Researcher: What surface does the binder cover on this transglycosylase from Eubacteriales?

The target is MSKTICDKCGRKFTIKLHTKEKDNLQITYFKCPKCYEEYIVTVTDEELKKNMKEATLLRNKMLLDCNDKEAIRDYHVLKNKNFIRERELKKSI

The starting 86-residue minibinder is GKSKKKLKKKIFKEIIKEMIEVLKGRNPPLVKYLEDLLKKVEKADEEELERLFTDLRDIIMGATEGGNSDPYLEEFLKFYAAAQKN

The predicted pose of the binder on its target:
């Protein structure tokens, strides 16, 4: 596994995901162990977490059957809804 | 930002190509989905690139929810987070 390089201080490190809670939000991030620069990966609330799990199930269903037009449509609809909600949550932090 | 957009597209395509190489023979339907994603990246504007990158993030993170560490996860997460800071 290759190491990443911090774009602020140049330190090579192995990414380790952390989770913190703030104002009913779950924030997944990693940070440079030298300069502590934080890199946010996801921002979710309980509703978005539930819908992201459902999107994963729909994606798996869609991938197992390429003729399941309902699953394909439902996946793309839910994926777009989730994208919009996460964008709104990111504005609040 | 136009040069940043072109760099983002290049990085997105490289990550997707690496995933396709790893997944060949293991998950043909996902490979097909990723090949279609590559085509969309070529013609995407900035808004669509954000959507496509989020889609790829969710695919990669969903694959690791089962407790498996993917060899490309760390490289993707570095570029994903850096791309959002710009």
């Amino acid at each position: 596994m290759s190491k990443t390089i911090c774009d602020k201080c140049g330190r090579k490190f192995t990414i380790k995901l952390h989770t913190k809670e703030k104002d009913n939000l779950q924030i997944t991030y990693f940070k440079c162990p030298k300069c502590y620069e934080e890199y946010i990966v996801t921002v979710t609330d309980e509703e978005l977490k539930k819908n992201m799990k459902e999107a994963t199930l729909l994606r798996n269903k869609m991938l197992l059957d390429c003729n399941d037009k309902e699953a394909i449509r439902d996946y793309h609809v839910l994926k777009n809804k989730n994208f919009i909600r996460e964008r709104e949550l990111k504005k609040s932090i | 930002g136009k040069s940043k957009k072109k760099l983002k597209k290049k990085i997105f395509k490289e990550i997707i190509k690496e995933m396709i190489e790893v997944l060949k023979g293991r998950n043909p339907p996902l490979v097909k989905y990723l090949e279609d994603l590559l085509k969309k990246v070529e013609k995407a504007d900035e808004e669509e690139l954000e959507r496509l990158f989020t889609d790829l993030r969710d695919i990669i993170m969903g694959a690791t929810e089962g407790g498996n560490s993917d060899p490309y996860l760390e490289e993707f997460l570095k570029f994903y987070a850096a791309a959002q800071k710009n």

Modeller: It spans the target's strands around Phe30 and Val41 and a helical face including Arg59, Leu63 and Phe83. All structures and binding effects here are computed, not measured. Each candidate carries substitutions in the parent, the best binder so far.

Researcher: Rank glutamate in place of Pro29, with phenylalanine in place of Leu77, against the parent.

Modeller: The parent is predicted to bind far more strongly. Glu29 only grazes the target's Leu63, Phe77 loses the target's Leu17, and the binder shifts. Charge beside a nonpolar residue or extra bulk could be responsible.

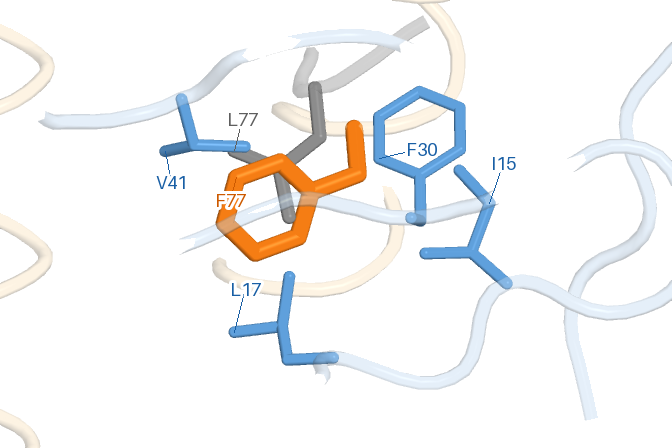
Phenylalanine (orange) in place of Leu77 (gray), with target Ile15, Leu17, Phe30 and Val41 (blue). Throughout, dashed lines are the polar contacts of just the one model drawn; only those that persist from model to model count as bonds in the text.

Researcher: Is histidine in place of Lys8, with aspartate in place of Gly62, tighter or looser?

Modeller: Tighter in the prediction, so this becomes the parent. Gly62 had no stable partner, whereas Asp62 hydrogen-bonds to the target's Thr56 and forms a salt bridge with its Arg59. Position 8 stays off the interface, so aspartate is the likelier cause, though it isn't tested alone.

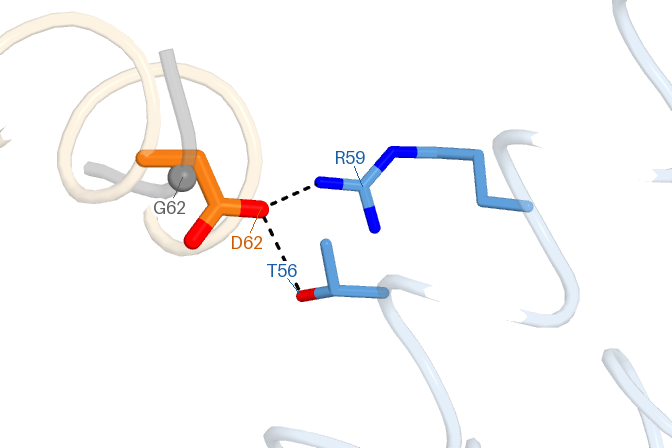
Aspartate in place of Gly62, with target Thr56 and Arg59.

Researcher: What does tyrosine in place of Glu50, with glycine in place of Ala81, do to affinity?

Modeller: It lowers predicted affinity sharply. Position 50 still meets the target's Phe83, but binder Glu47 loses its salt bridge, and Gly81 gives up alanine's contacts with target Phe30 and Tyr39. Glycine may also loosen the helix.

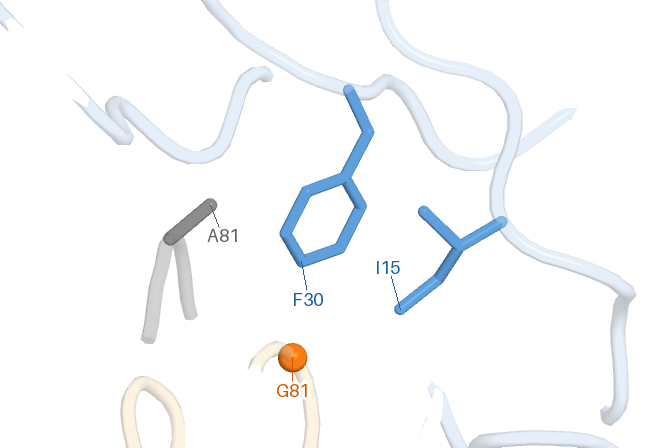
Glycine in place of Ala81, with target Ile15 and Phe30.

Researcher: How does lysine in place of Arg51 rank?

Modeller: The two look equivalent in the model, so the parent stays. Lysine still lies against the target's Phe83 but drops the hydrogen bond to its Asn80, which seems dispensable.

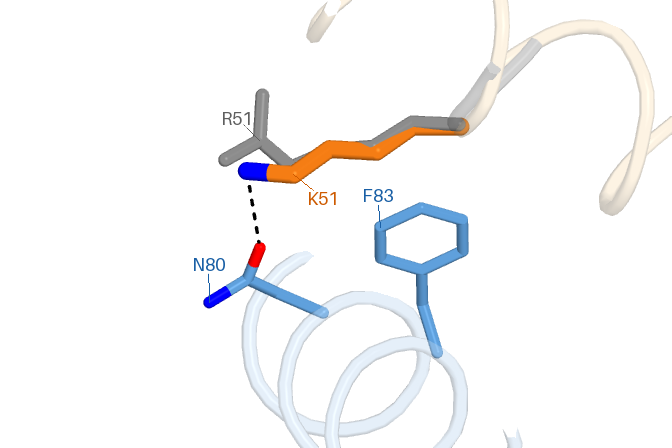
Lysine in place of Arg51, with target Asn80 and Phe83.

Researcher: Tighter or looser with aspartate in place of Glu50 and lysine in place of Glu74?

Modeller: Neither; predicted affinity roughly matches the parent's. Asp50 keeps the target's Phe83, and Lys74 keeps its Ile15 while losing Thr14. Glu74 had no salt bridge, perhaps why reversing its charge is tolerated.

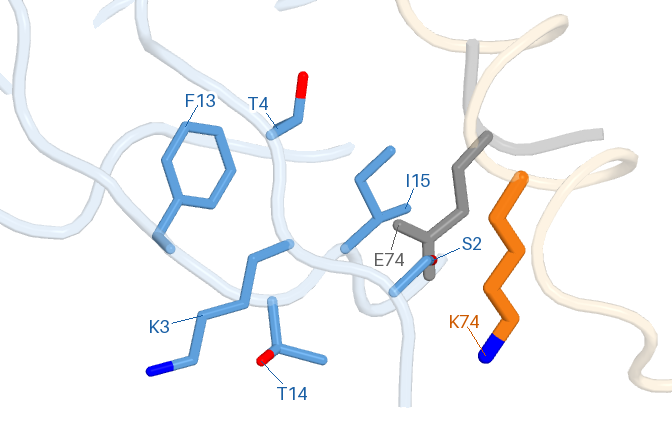
Lysine in place of Glu74, with target Thr14 and Ile15.

Researcher: What about tryptophan in place of Tyr33, with glycine in place of Ala81?

Modeller: Predicted affinity falls steeply. Tyr33 rested against the target's Met62 and Leu63, but this candidate can't be placed reliably, so its contacts can't explain the drop. Glycine at 81 recurs in a large loss, though tryptophan's bulk may contribute.

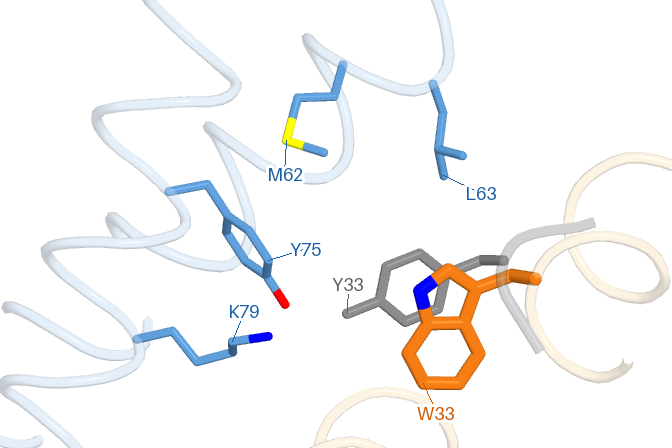
Tryptophan in place of Tyr33, with target Met62, Leu63, Tyr75 and Lys79.

Researcher: Which binds more strongly, the parent or a candidate with leucine in place of Glu74?

Modeller: They are predicted to be about level. Like lysine, leucine retains the target's Ile15 and loses its Thr14, so a nonpolar side chain finds no new partner.

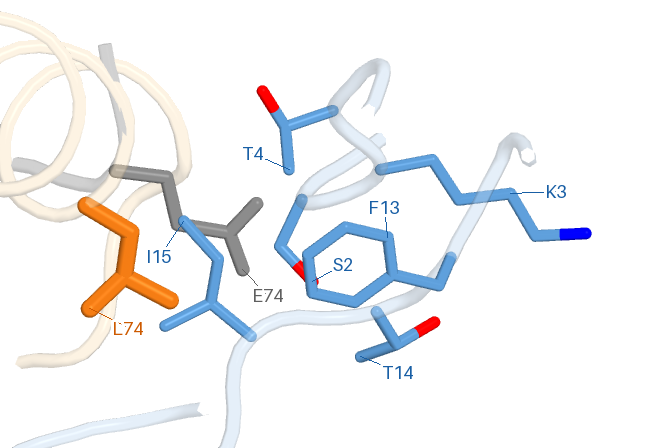
Leucine in place of Glu74, with target Thr14 and Ile15.

Researcher: Is arginine in place of Pro29, with tyrosine in place of Leu77, tighter or looser?

Modeller: Looser, as modelled. Arg29 adds a hydrogen bond to the backbone of target Leu63 and reaches Leu64, while Tyr77 adds target Val41. Binder Met61 loses target Leu17 and Lys78 loses a hydrogen bond, but the contacts don't clearly explain the result.

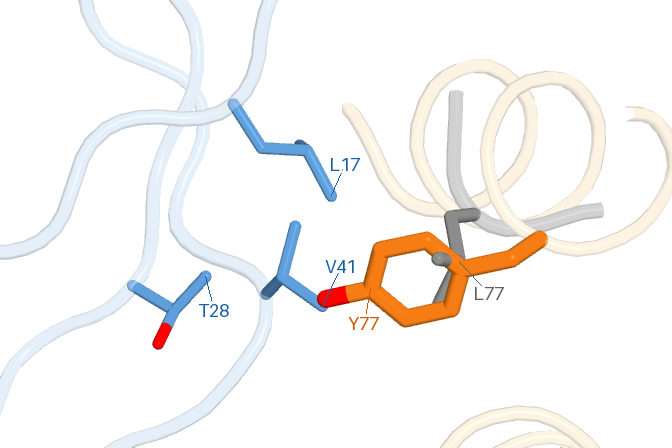
Tyrosine in place of Leu77, with target Leu17, Thr28 and Val41.

Researcher: What does isoleucine in place of Thr64 do to affinity?

Modeller: It raises predicted affinity, and this is the new parent. Threonine had no lasting contact, whereas isoleucine meets the target's Leu17, and binder Leu77 regains target Val41. Exchanging a hydroxyl for hydrocarbon probably extends this hydrophobic patch.

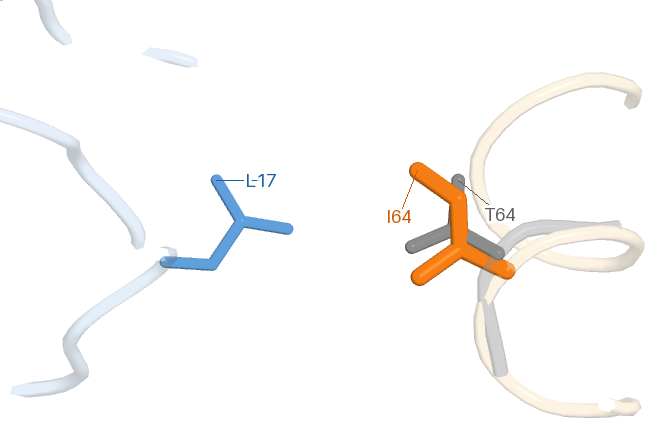
Isoleucine in place of Thr64, with target Leu17.

Researcher: Rank tyrosine in place of Thr54, with alanine in place of Lys78.

Modeller: It looks equivalent to the parent in the prediction. Tyr54 keeps the target's Phe83, reaches its Glu86 and hydrogen-bonds to its Lys90, while Ala78 still touches target Thr4. The added contacts bring no net gain, though the substitutions could offset each other.

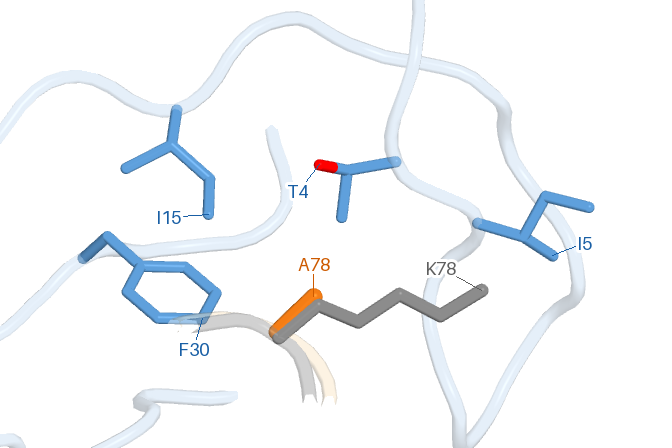
Alanine in place of Lys78, with target Thr4, Ile5, Ile15 and Phe30.

Researcher: Tighter or looser with glutamate in place of Asp55 and glutamine in place of Leu77?

Modeller: Predicted to be looser. Glu55 preserves the bonds to target Tyr75 and Lys79. Gln77 leaves target Leu17 and Val41, the binder moves, and its Ile64 loses Leu17 too. I suspect the polar amide suits that greasy patch poorly.

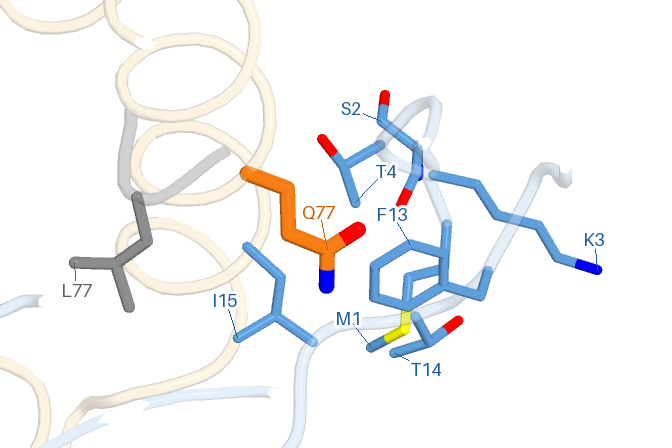
Glutamine in place of Leu77, with target Thr14 and Ile15.

Researcher: What does leucine in place of Glu74 do on the current parent?

Modeller: It lowers predicted affinity. Leucine keeps the target's Ile15 and adds its Ser2, so the contacts offer no explanation. A substitution that is neutral in one parent needn't be in another.

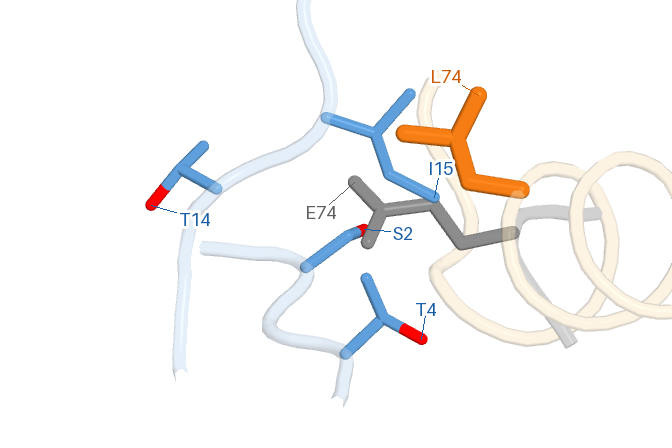
Leucine in place of Glu74, with target Ser2, Thr4, Thr14 and Ile15.

Researcher: How does aspartate in place of Glu47, with leucine in place of Lys85, rank?

Modeller: The parent appears far stronger in the model. The shorter Asp47 loses the salt bridge to target Arg87. Leu85 forfeits a salt bridge to target Glu37 and a hydrogen bond to the Glu38 backbone, settling near Phe30 as the binder shifts. Either substitution could be costly.

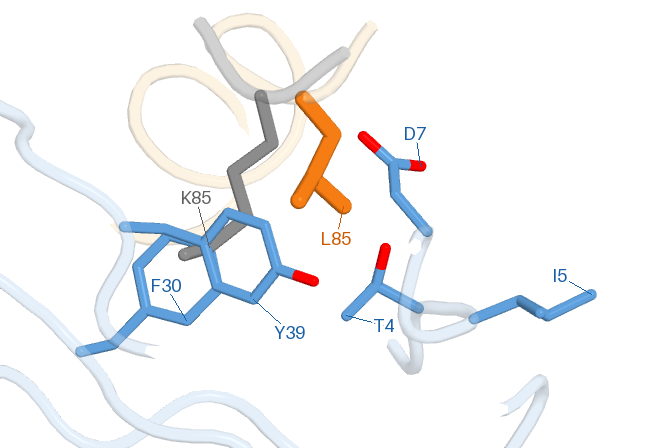
Leucine in place of Lys85, with target Thr4, Asp7, Phe30 and Tyr39.

Researcher: Is histidine in place of Ile59 tighter or looser?

Modeller: Looser, by prediction. Histidine adds a hydrogen bond to the target's Arg59, which isoleucine simply leaned against, but binder Pro29 and Tyr33 lose target Leu63, and Tyr33 also loses Met62. Isoleucine's shape may support that neighbouring packing.

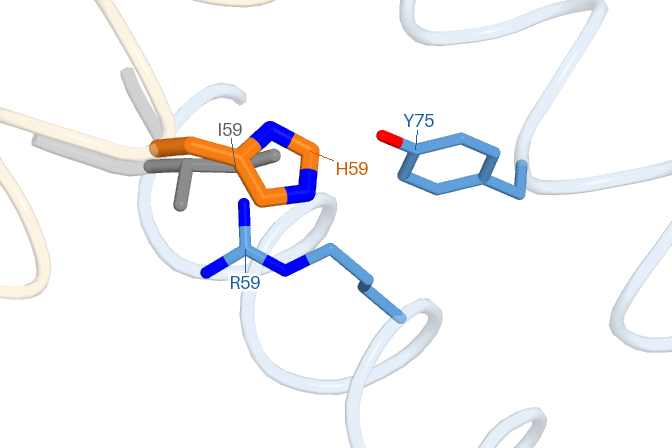
Histidine in place of Ile59, with target Arg59 and Tyr75.

Researcher: What does methionine in place of Arg51 do to affinity?

Modeller: It leaves predicted affinity about unchanged. Methionine keeps the target's Phe83, shedding both the bond to Asn80 and a possible repulsion from Arg87. Together with lysine, this suggests a long chain suffices here.

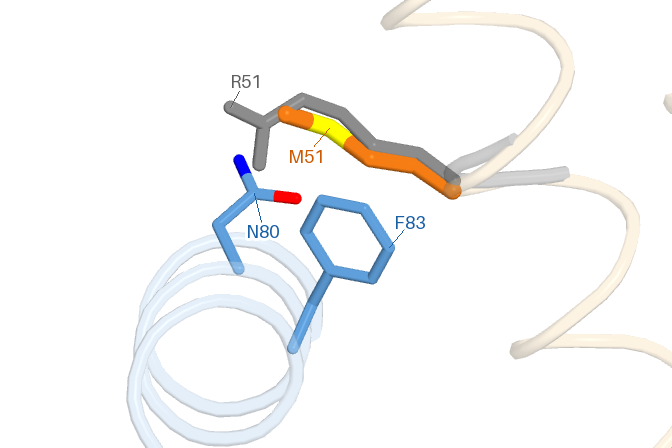
Methionine in place of Arg51, with target Asn80 and Phe83.

Researcher: Rank glutamine in place of Glu47, with valine in place of Ile59.

Modeller: The parent is predicted to bind more strongly. Neutral Gln47 cannot form the salt bridge to target Arg87. The smaller Val59 still touches target Arg59, but binder Tyr33 again loses Met62. Both may contribute.

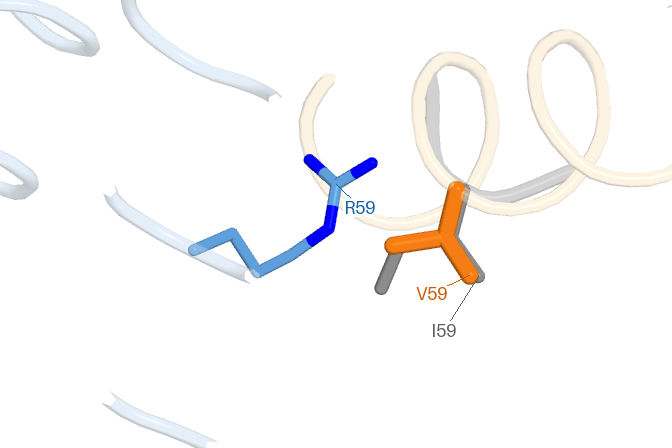
Valine in place of Ile59, with target Arg59.

Researcher: Tighter or looser with isoleucine in place of Tyr33 and aspartate in place of Glu50?

Modeller: Far looser in the prediction. Ile33 trades the target's Met62 for its Arg59, and Asp50 keeps Phe83, while binder Glu47 and Asp55 lose bonds to target Arg87 and Tyr75. Asp50 was tolerated in an earlier pair, so losing tyrosine is the likelier cause.

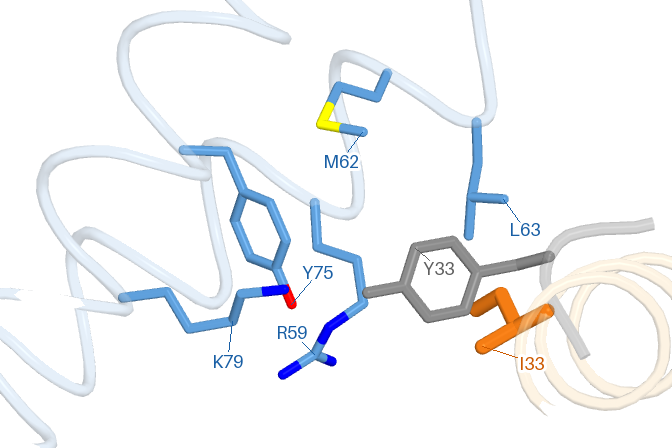
Isoleucine in place of Tyr33, with target Arg59, Met62, Leu63, Tyr75 and Lys79.

Researcher: Which design is best overall?

Modeller: The one carrying His8, Asp62 and Ile64. It is predicted to bind far better than the start, with a confidently modelled interface.

Its sequence is GKSKKKLHKKIFKEIIKEMIEVLKGRNPPLVKYLEDLLKKVEKADEEELERLFTDLRDIIMDAIEGGNSDPYLEEFLKFYAAAQKN

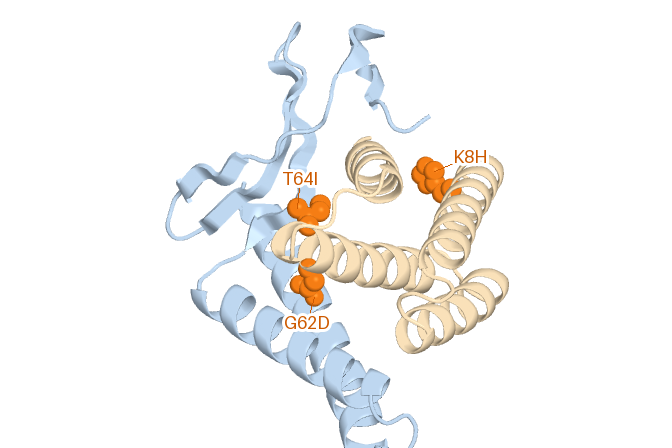
The final complex, target pale blue and binder pale orange, with side chains that differ from the start as orange spheres.

Researcher: What does this target want from a binder?

Modeller: The predictions favor nonpolar side chains over the target's strands and adjoining loops: binder Ile64 against Leu17, Leu77 against Ile15, Leu17 and Val41, and Ala81 against Phe30 and Tyr39. On the helical face, they favor binder Pro29 and Tyr33 against target Leu63, with Ile59 beside the target's Arg59.

The favored designs also match charges: binder Asp62 with target Arg59, Glu47 with Arg87, Asp55 with Lys79, Arg57 with Glu86, and Lys85 with Glu37. Binder position 51 tolerates other long side chains, while 54 and 78 can change together.

They disfavor histidine at binder position 59 and, on the later parent, leucine at 74. Glycine at 81, aromatic or polar residues at 77, and replacing Pro29, Tyr33, Glu47 or Lys85 also look risky, although that evidence comes only from paired substitutions.